Interviewer: The target is a monooxygenase from Streptomycetaceae: MTTDNGLATGTPETPVTFINVFEIAADELDAFVGKWEERARLMRDKPGFIDSRMHRARSTDSRFQLVNVSHWESQEAWEAATADPDFASRTRAAREETRRQPITPNPAVYDVVVELTAP

The starting design is a 72-residue minibinder: SDREFKDEDDLQDYLIDLYEEAYHAFFERGDHRRAFEIAAEGVRLVDRNPNQFYARIMLRAFEREAERALAQ

Computed backbone of the complex, before any changes:
Amino acid sequence: MTTDNGLATGTPETPVTFINVFEIAADELDAFVGKWEERARLMRDKPGFIDSRMHRARSTDSRFQLVNVSHWESQEAWEAATADPDFASRTRAAREETRRQPITPNPAVYDVVVELTAP
Amino acid sequence: SDREFKDEDDLQDYLIDLYEEAYHAFFERGDHRRAFEIAAEGVRLVDRNPNQFYARIMLRAFEREAERALAQ
Repeated sequence: MTTDNGLATGTPETPVTFINVFEIAADELDAFVGKWEERARLMRDKPGFIDSRMHRARSTDSRFQLVNVSHWESQEAWEAATADPDFASRTRAAREETRRQPITPNPAVYDVVVELTAP
Repeated sequence: SDREFKDEDDLQDYLIDLYEEAYHAFFERGDHRRAFEIAAEGVRLVDRNPNQFYARIMLRAFEREAERALAQ
């Protein structure tokens, strides 16, 4: 994953994928996405941030109406960005709001274990 | 405290807020050992609780930050 030699002086950095899958009512989507974007913009200037995409389900039949996928250079970079006081404060406020609404986030960090690309 | 908690997550949210406040207070005045101890206790508080994903990540990052400062 890392270069065979260039990063052998310590801990190899392994890129990670952060994914948050939301169960959310259709009438909450626009408001939630707007607030989500405000928090997400704090991440784009953090060391190790690569990109982030919020996906909206094309069908209202999907149990999971929103899916955020973001990429980071390492777990440590993602953790440090998450611990930033301004971001942490906004995340706490968002958690308090979602406890009053039928919105269920399902966040986790992933490694790629299979990758297939078109020929 | 006389505060009534609805469930374990509500109690943990309250305690996490206290740990975060204490962490920053100790770290900002240079008491990195106390800051480290607070962060480590917070991590143990939320260990294995899936409902505390972000809190666990934040507290672990505090722990590593303080550990690095102690190594200076």

What does the site look like?

Designer: The target offers a helical stretch running from acidic Glu76 and Glu79, past Trp78, Thr82, Ala83, Ala88 and Thr91, to basic Arg92, Arg95 and Arg99. Beside it lie strand residues, including Asn20, Pro105 and Pro107. All structures and binding changes here are computed, not measured.

Interviewer: What is the verdict on mutating the binder's glutamate 20 to valine and glutamine 52 to isoleucine?

Designer: Detrimental, by prediction, so the starting design remains the current lead. Position 20 sits in helix 1 and position 52 in a loop. Neither design can be placed reliably on the target, so contacts offer no explanation.

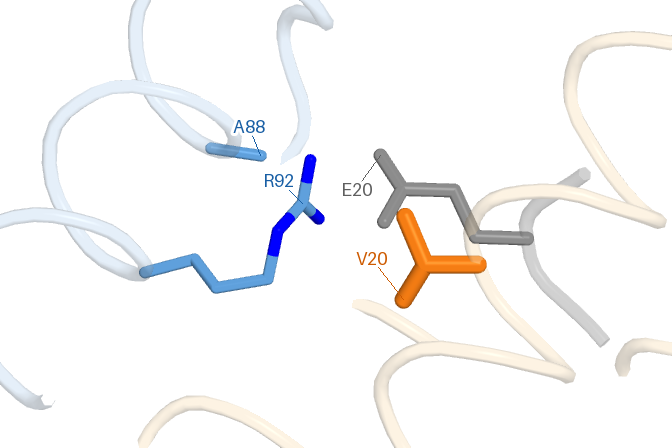
Glutamate 20 to valine near target Ala88 and Arg92, with the old side chain gray, the new one orange and target residues blue. These views use one predicted model apiece and draw its polar contacts as dashes; the text counts only contacts that most of the models share.

Interviewer: Should I prioritize tyrosine 19 to valine with tyrosine 54 to tryptophan?

Designer: No, predicted binding falls. The mutant shrinks a side chain in helix 1 and enlarges one in helix 3. Its placement remains uncertain, and neither mutation can be singled out.

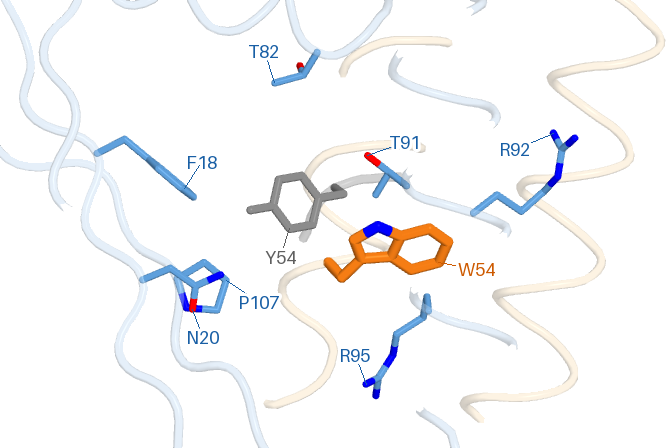
Tyrosine 54 to tryptophan, with target residues including Asn20, Thr91 and Pro107.

Interviewer: Do alanine 35 to glycine and phenylalanine 53 to serine leave binding unchanged?

Designer: No, predicted binding goes up, and this becomes the current lead. A defined pose appears, with Ser53 in helix 3 hydrogen-bonding to the backbone of target Pro105. Gly35, in helix 2, makes no consistent target contact. A small hydroxyl group may suit that backbone better than a bulky ring, but the mutations share the credit.

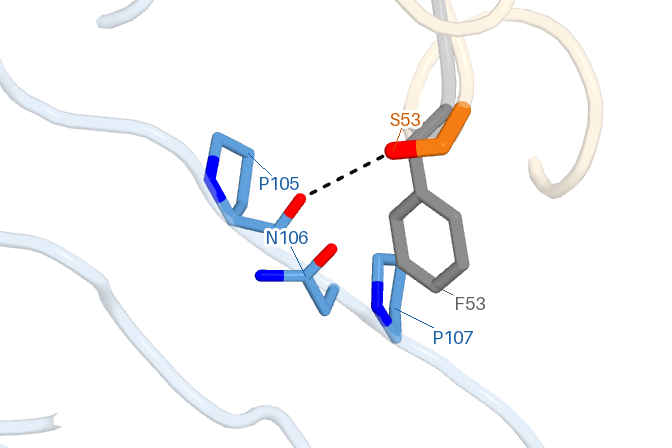
Phenylalanine 53 to serine near target Pro105, Asn106 and Pro107, with the old binder laid onto the new pose.

Interviewer: Any binding penalty from glutamate 65 to valine?

Designer: Yes, a large predicted penalty. Glu65, in helix 3, rests against target Ala83, and with valine the binder loses its reliable placement. That modest contact hardly explains so large a drop.

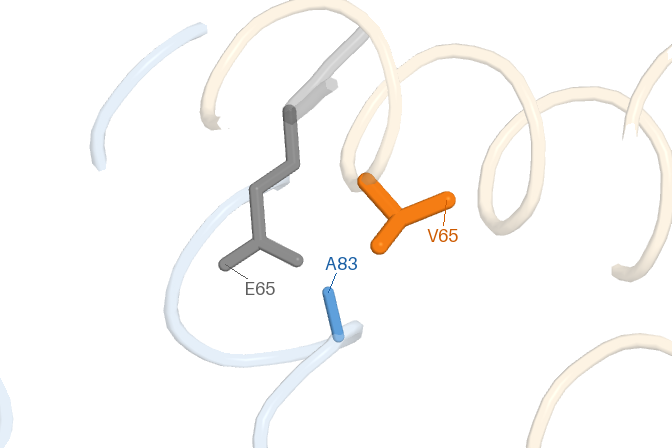
Glutamate 65 to valine near target Ala83, with the mutant laid onto the earlier pose.

Interviewer: Your verdict on glutamate 20 to threonine?

Designer: Beneficial in the prediction, and it carries forward. Glu20 lies against target Ala88 and forms a salt bridge with Arg92, whereas Thr20 has no lasting contact. Binder Asp17 now pairs with that arginine, and binder His24 hydrogen-bonds to the backbone of target Ala83, although binder Phe62 leaves Ala88. The benefit may come through those neighbours.

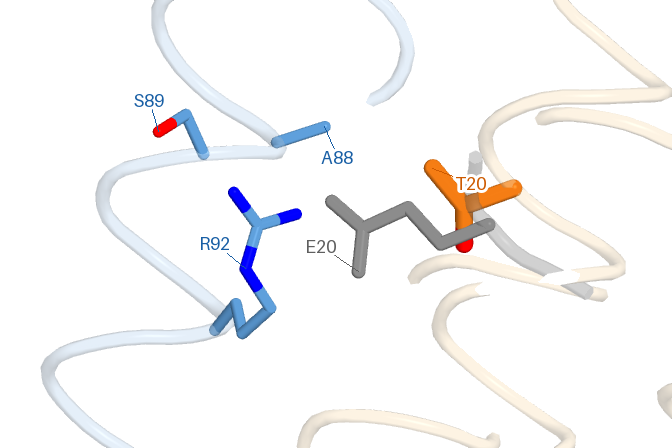
Glutamate 20 to threonine, with target Ala88, Ser89 and Arg92.

Interviewer: Is histidine 24 to valine with serine 53 to tryptophan worth prioritizing?

Designer: No, predicted binding falls sharply. In helix 1, Val24 loses histidine's hydrogen bond to target Ala83 and its contact with Pro85. Trp53 still meets target Pro107 but loses serine's bond to Pro105. The pose shifts, and target Arg95 trades binder Asp17 for Asp9 and Gln12. Losing those backbone bonds plausibly unseats the binder.

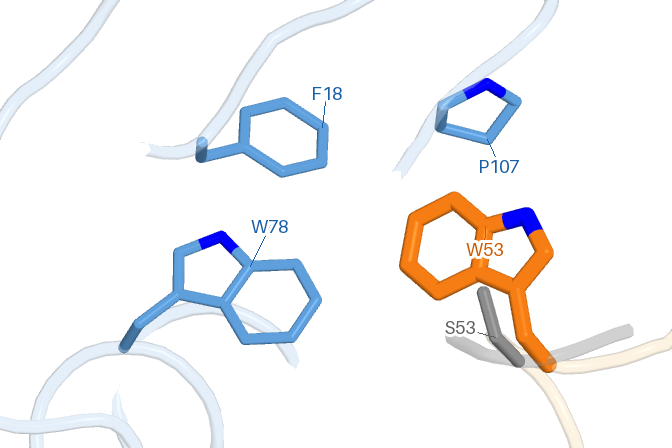
Serine 53 to tryptophan near target Phe18, Trp78 and Pro107, with the old binder laid onto the new pose.

Interviewer: Does binding stay the same with aspartate 13 to tryptophan and arginine 64 to serine?

Designer: No, it is predicted to go down. Asp13, in helix 1, forms salt bridges with target Arg95 and Arg99, while tryptophan only leans against them. In helix 3, Ser64 replaces a salt bridge to target Glu79 with a hydrogen bond. New bridges from binder Asp10 and Glu21 apparently fail to compensate.

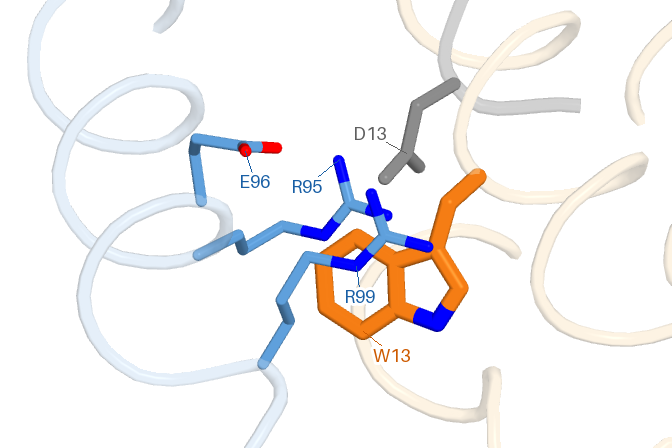
Aspartate 13 to tryptophan, with target Arg95, Glu96 and Arg99.

Interviewer: Is there a penalty for histidine 24 to aspartate with methionine 58 to alanine?

Designer: Yes, a heavy one is predicted, and the pose becomes uncertain. In the current lead, His24 engages target Ala83 and Pro85, while Met58 in helix 3 touches target Ala88. Aspartate cannot donate a hydrogen bond as histidine can, and alanine has little reach, so either could be responsible.

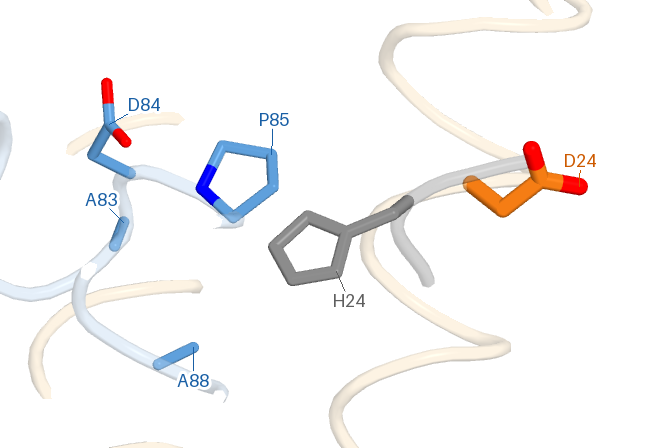
Histidine 24 to aspartate near target Ala83, Asp84 and Pro85, with the mutant laid onto the earlier pose.

Interviewer: How do you judge aspartate 13 to tyrosine with asparagine 51 to aspartate?

Designer: Detrimental to modelled binding. Tyr13 lies against target Arg95 and Arg99 without pairing with their charges, and loop residue 51 loses its backbone hydrogen bond to Arg99. Binder Asp10 and Glu21 again gain bridges. Position 13 seems to prefer an acid to a ring, though neither aromatic is tested alone.

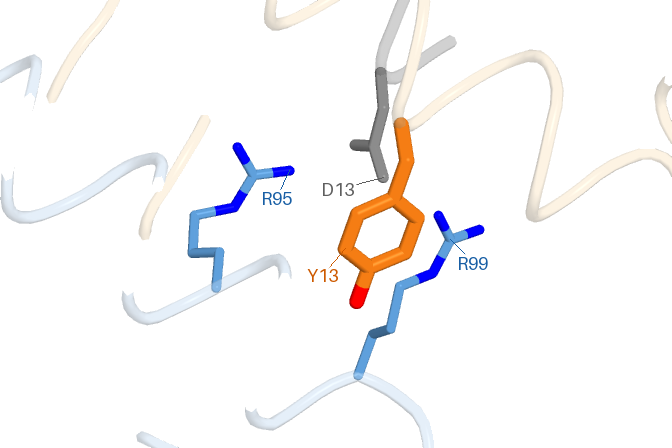
Aspartate 13 to tyrosine, with target Arg95 and Arg99.

Interviewer: Would you prioritize tyrosine 54 to leucine with alanine 61 to valine?

Designer: No, expected binding drops steeply, with no dependable pose. Tyr54 hydrogen-bonds to target Asn20 and contacts Thr91, Ala94, Pro105 and Pro107. Ala61, also in helix 3, fits against target Glu79 and Thr82. Leucine lacks the ring and hydroxyl, while branched valine may crowd a close fit.

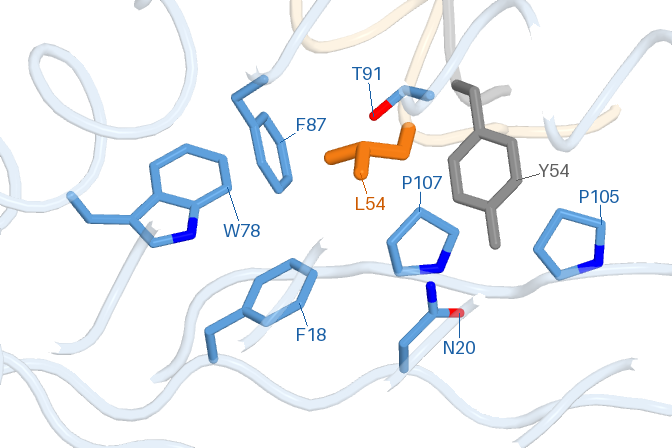
Tyrosine 54 to leucine, with target residues including Asn20, Thr91, Pro105 and Pro107.

Interviewer: Is binding unchanged by histidine 24 to tryptophan and isoleucine 57 to phenylalanine?

Designer: No, computed binding goes far down, and the mutant has no clear placement. Ile57, in helix 3, nestles against target Trp78 and Pro107, and His24 against target Ala83 and Pro85. One or both larger rings may not fit.

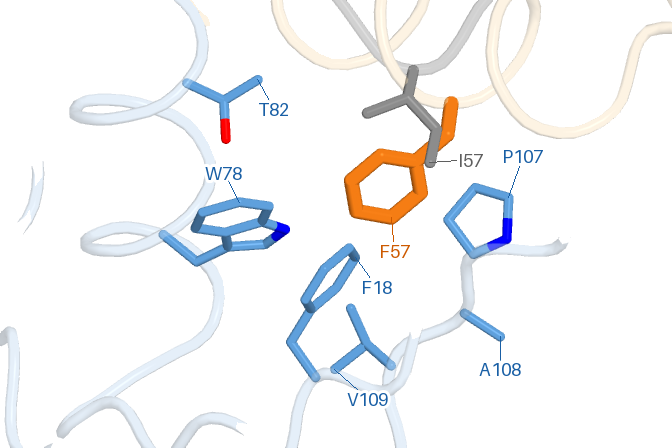
Isoleucine 57 to phenylalanine, with target residues including Trp78, Pro107 and Ala108.

Interviewer: Any penalty from glutamate 65 to valine now that the current lead carries Thr20?

Designer: Yes, again a large predicted one. Glu65 only grazes target Ala83, and valine brushes Glu79, Ala80 and Ala83. The pose shifts, and binder Asp17 loses its bridge to target Arg95 and its packing against Arg92. The cost may therefore arise away from the mutation itself.

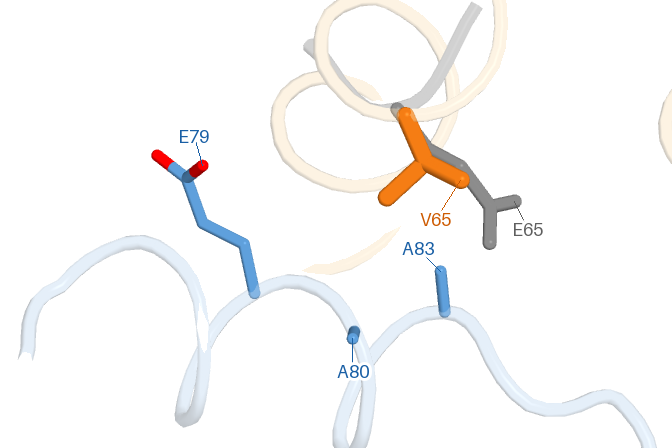
Glutamate 65 to valine, with target Glu79, Ala80 and Ala83.

Interviewer: What is the verdict on arginine 64 to glutamine with arginine 68 to methionine?

Designer: Strongly detrimental, by prediction. Both helix 3 arginines form salt bridges with target Glu79, and Arg68 also touches target Glu76. With neutral replacements no reliable pose emerges, suggesting that this acidic patch needs a positive partner.

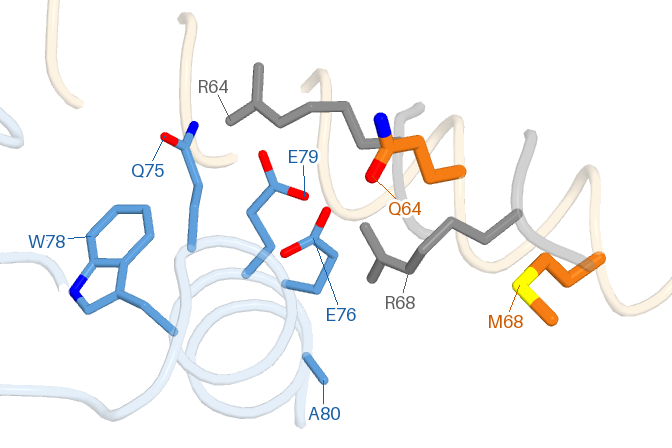
Arginine 64 to glutamine and arginine 68 to methionine, with target residues including Glu76 and Glu79.

Interviewer: Should I prioritize methionine 58 to glutamine with glutamate 65 to valine?

Designer: Yes, predicted binding rises greatly, and both join the current lead. Gln58 keeps methionine's contact with target Ala88 and adds hydrogen bonds to Thr91 and the Thr82 backbone. Val65 now settles against target Glu79. Binder Glu21 and Phe62 gain contacts, while Asp9 and Tyr54 lose some. Since valine alone does badly in the same background, glutamine's amide probably makes the difference by anchoring the helix. Whether valine then helps is unresolved.

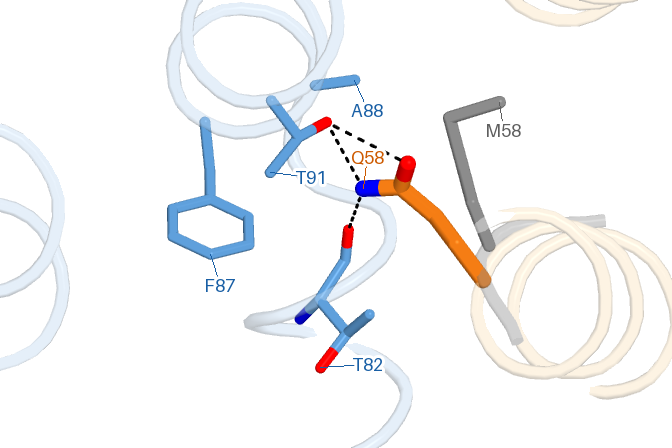
Methionine 58 to glutamine, with target Thr82, Phe87, Ala88 and Thr91.

Interviewer: Do glutamate 21 to glutamine and isoleucine 57 to valine leave binding unchanged?

Designer: Yes, roughly unchanged in the prediction, so the current lead stays. In helix 1, Gln21 gives up a salt bridge to target Arg92. Val57 loses target Ala108 but keeps Trp78 and Pro107, perhaps the contacts that matter more. Binder Asp17 and Gln58 also lose bonds to target Arg95 and Thr91, respectively, at little apparent cost.

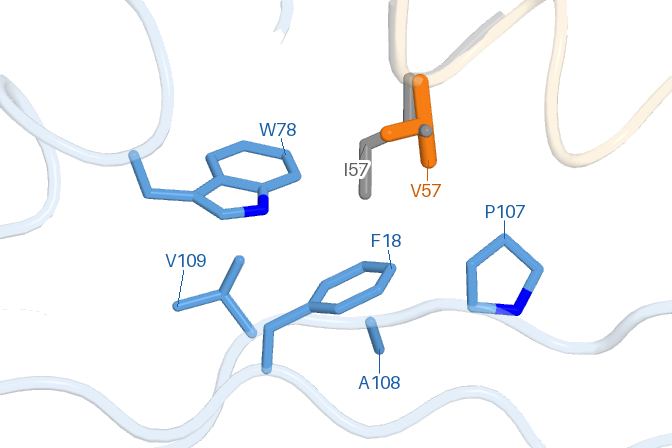
Isoleucine 57 to valine, with target residues including Trp78, Pro107 and Ala108.

Interviewer: Any binding penalty from aspartate 10 to glutamate with glutamine 58 to methionine?

Designer: Yes, a large one is predicted. In helix 1, Glu10 loses aspartate's bridge to target Arg99 despite keeping the charge. Met58 touches target Thr82 and Thr91 without hydrogen bonds. The pose shifts, and binder Asp13 and Asp17 lose bridges too. This fits an anchoring role for glutamine, though the longer acid may contribute.

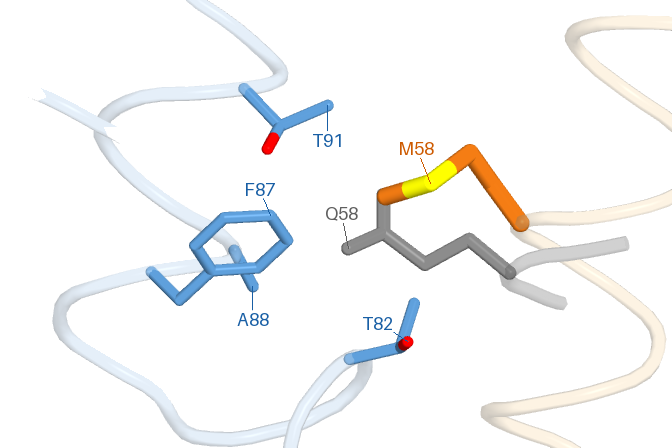
Glutamine 58 to methionine, with target Thr82, Phe87, Ala88 and Thr91.

Interviewer: Which design ranks best overall?

Designer: The one combining Thr20, Gly35, Ser53, Gln58 and Val65. Its interface is confidently modelled, and its predicted binding is far better than the starting design's. Its sequence is: SDREFKDEDDLQDYLIDLYTEAYHAFFERGDHRRGFEIAAEGVRLVDRNPNQSYARIQLRAFERVAERALAQ

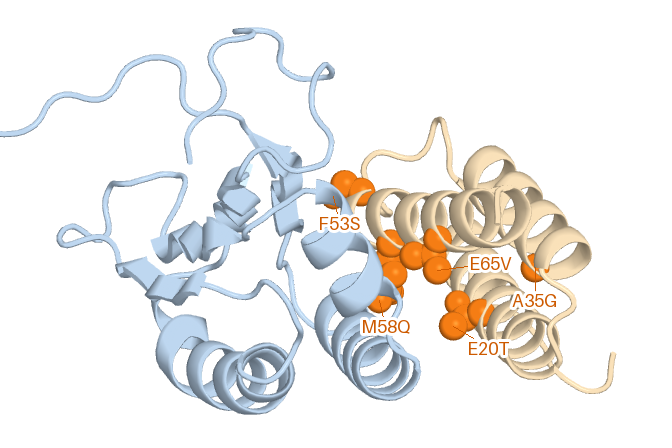
The final complex, with the target pale blue, the binder pale orange and side chains that differ from the start as orange spheres.

Interviewer: What does this target want from a binder?

Designer: The predictions favor matching charges on both sides of a closely fitted centre. Binder aspartates 10, 13 and 17 face target Arg92, Arg95 and Arg99, while binder arginines 64 and 68 face the Glu76 and Glu79 patch. Between them, the predictions favor side chains that hydrogen-bond to the target's backbone: Gln58 to Thr82, His24 to Ala83 and Ser53 to Pro105. The binder's packing comes from Tyr54, Phe62, a small Ala61, and isoleucine or valine at 57.

They disfavor aromatics replacing the binder's Asp13, larger rings at 24, 53 or 57, neutralizing both arginines, and Val65 without Gln58. Most of those warnings come from paired mutations, so they apply more firmly to the combinations than to any single residue.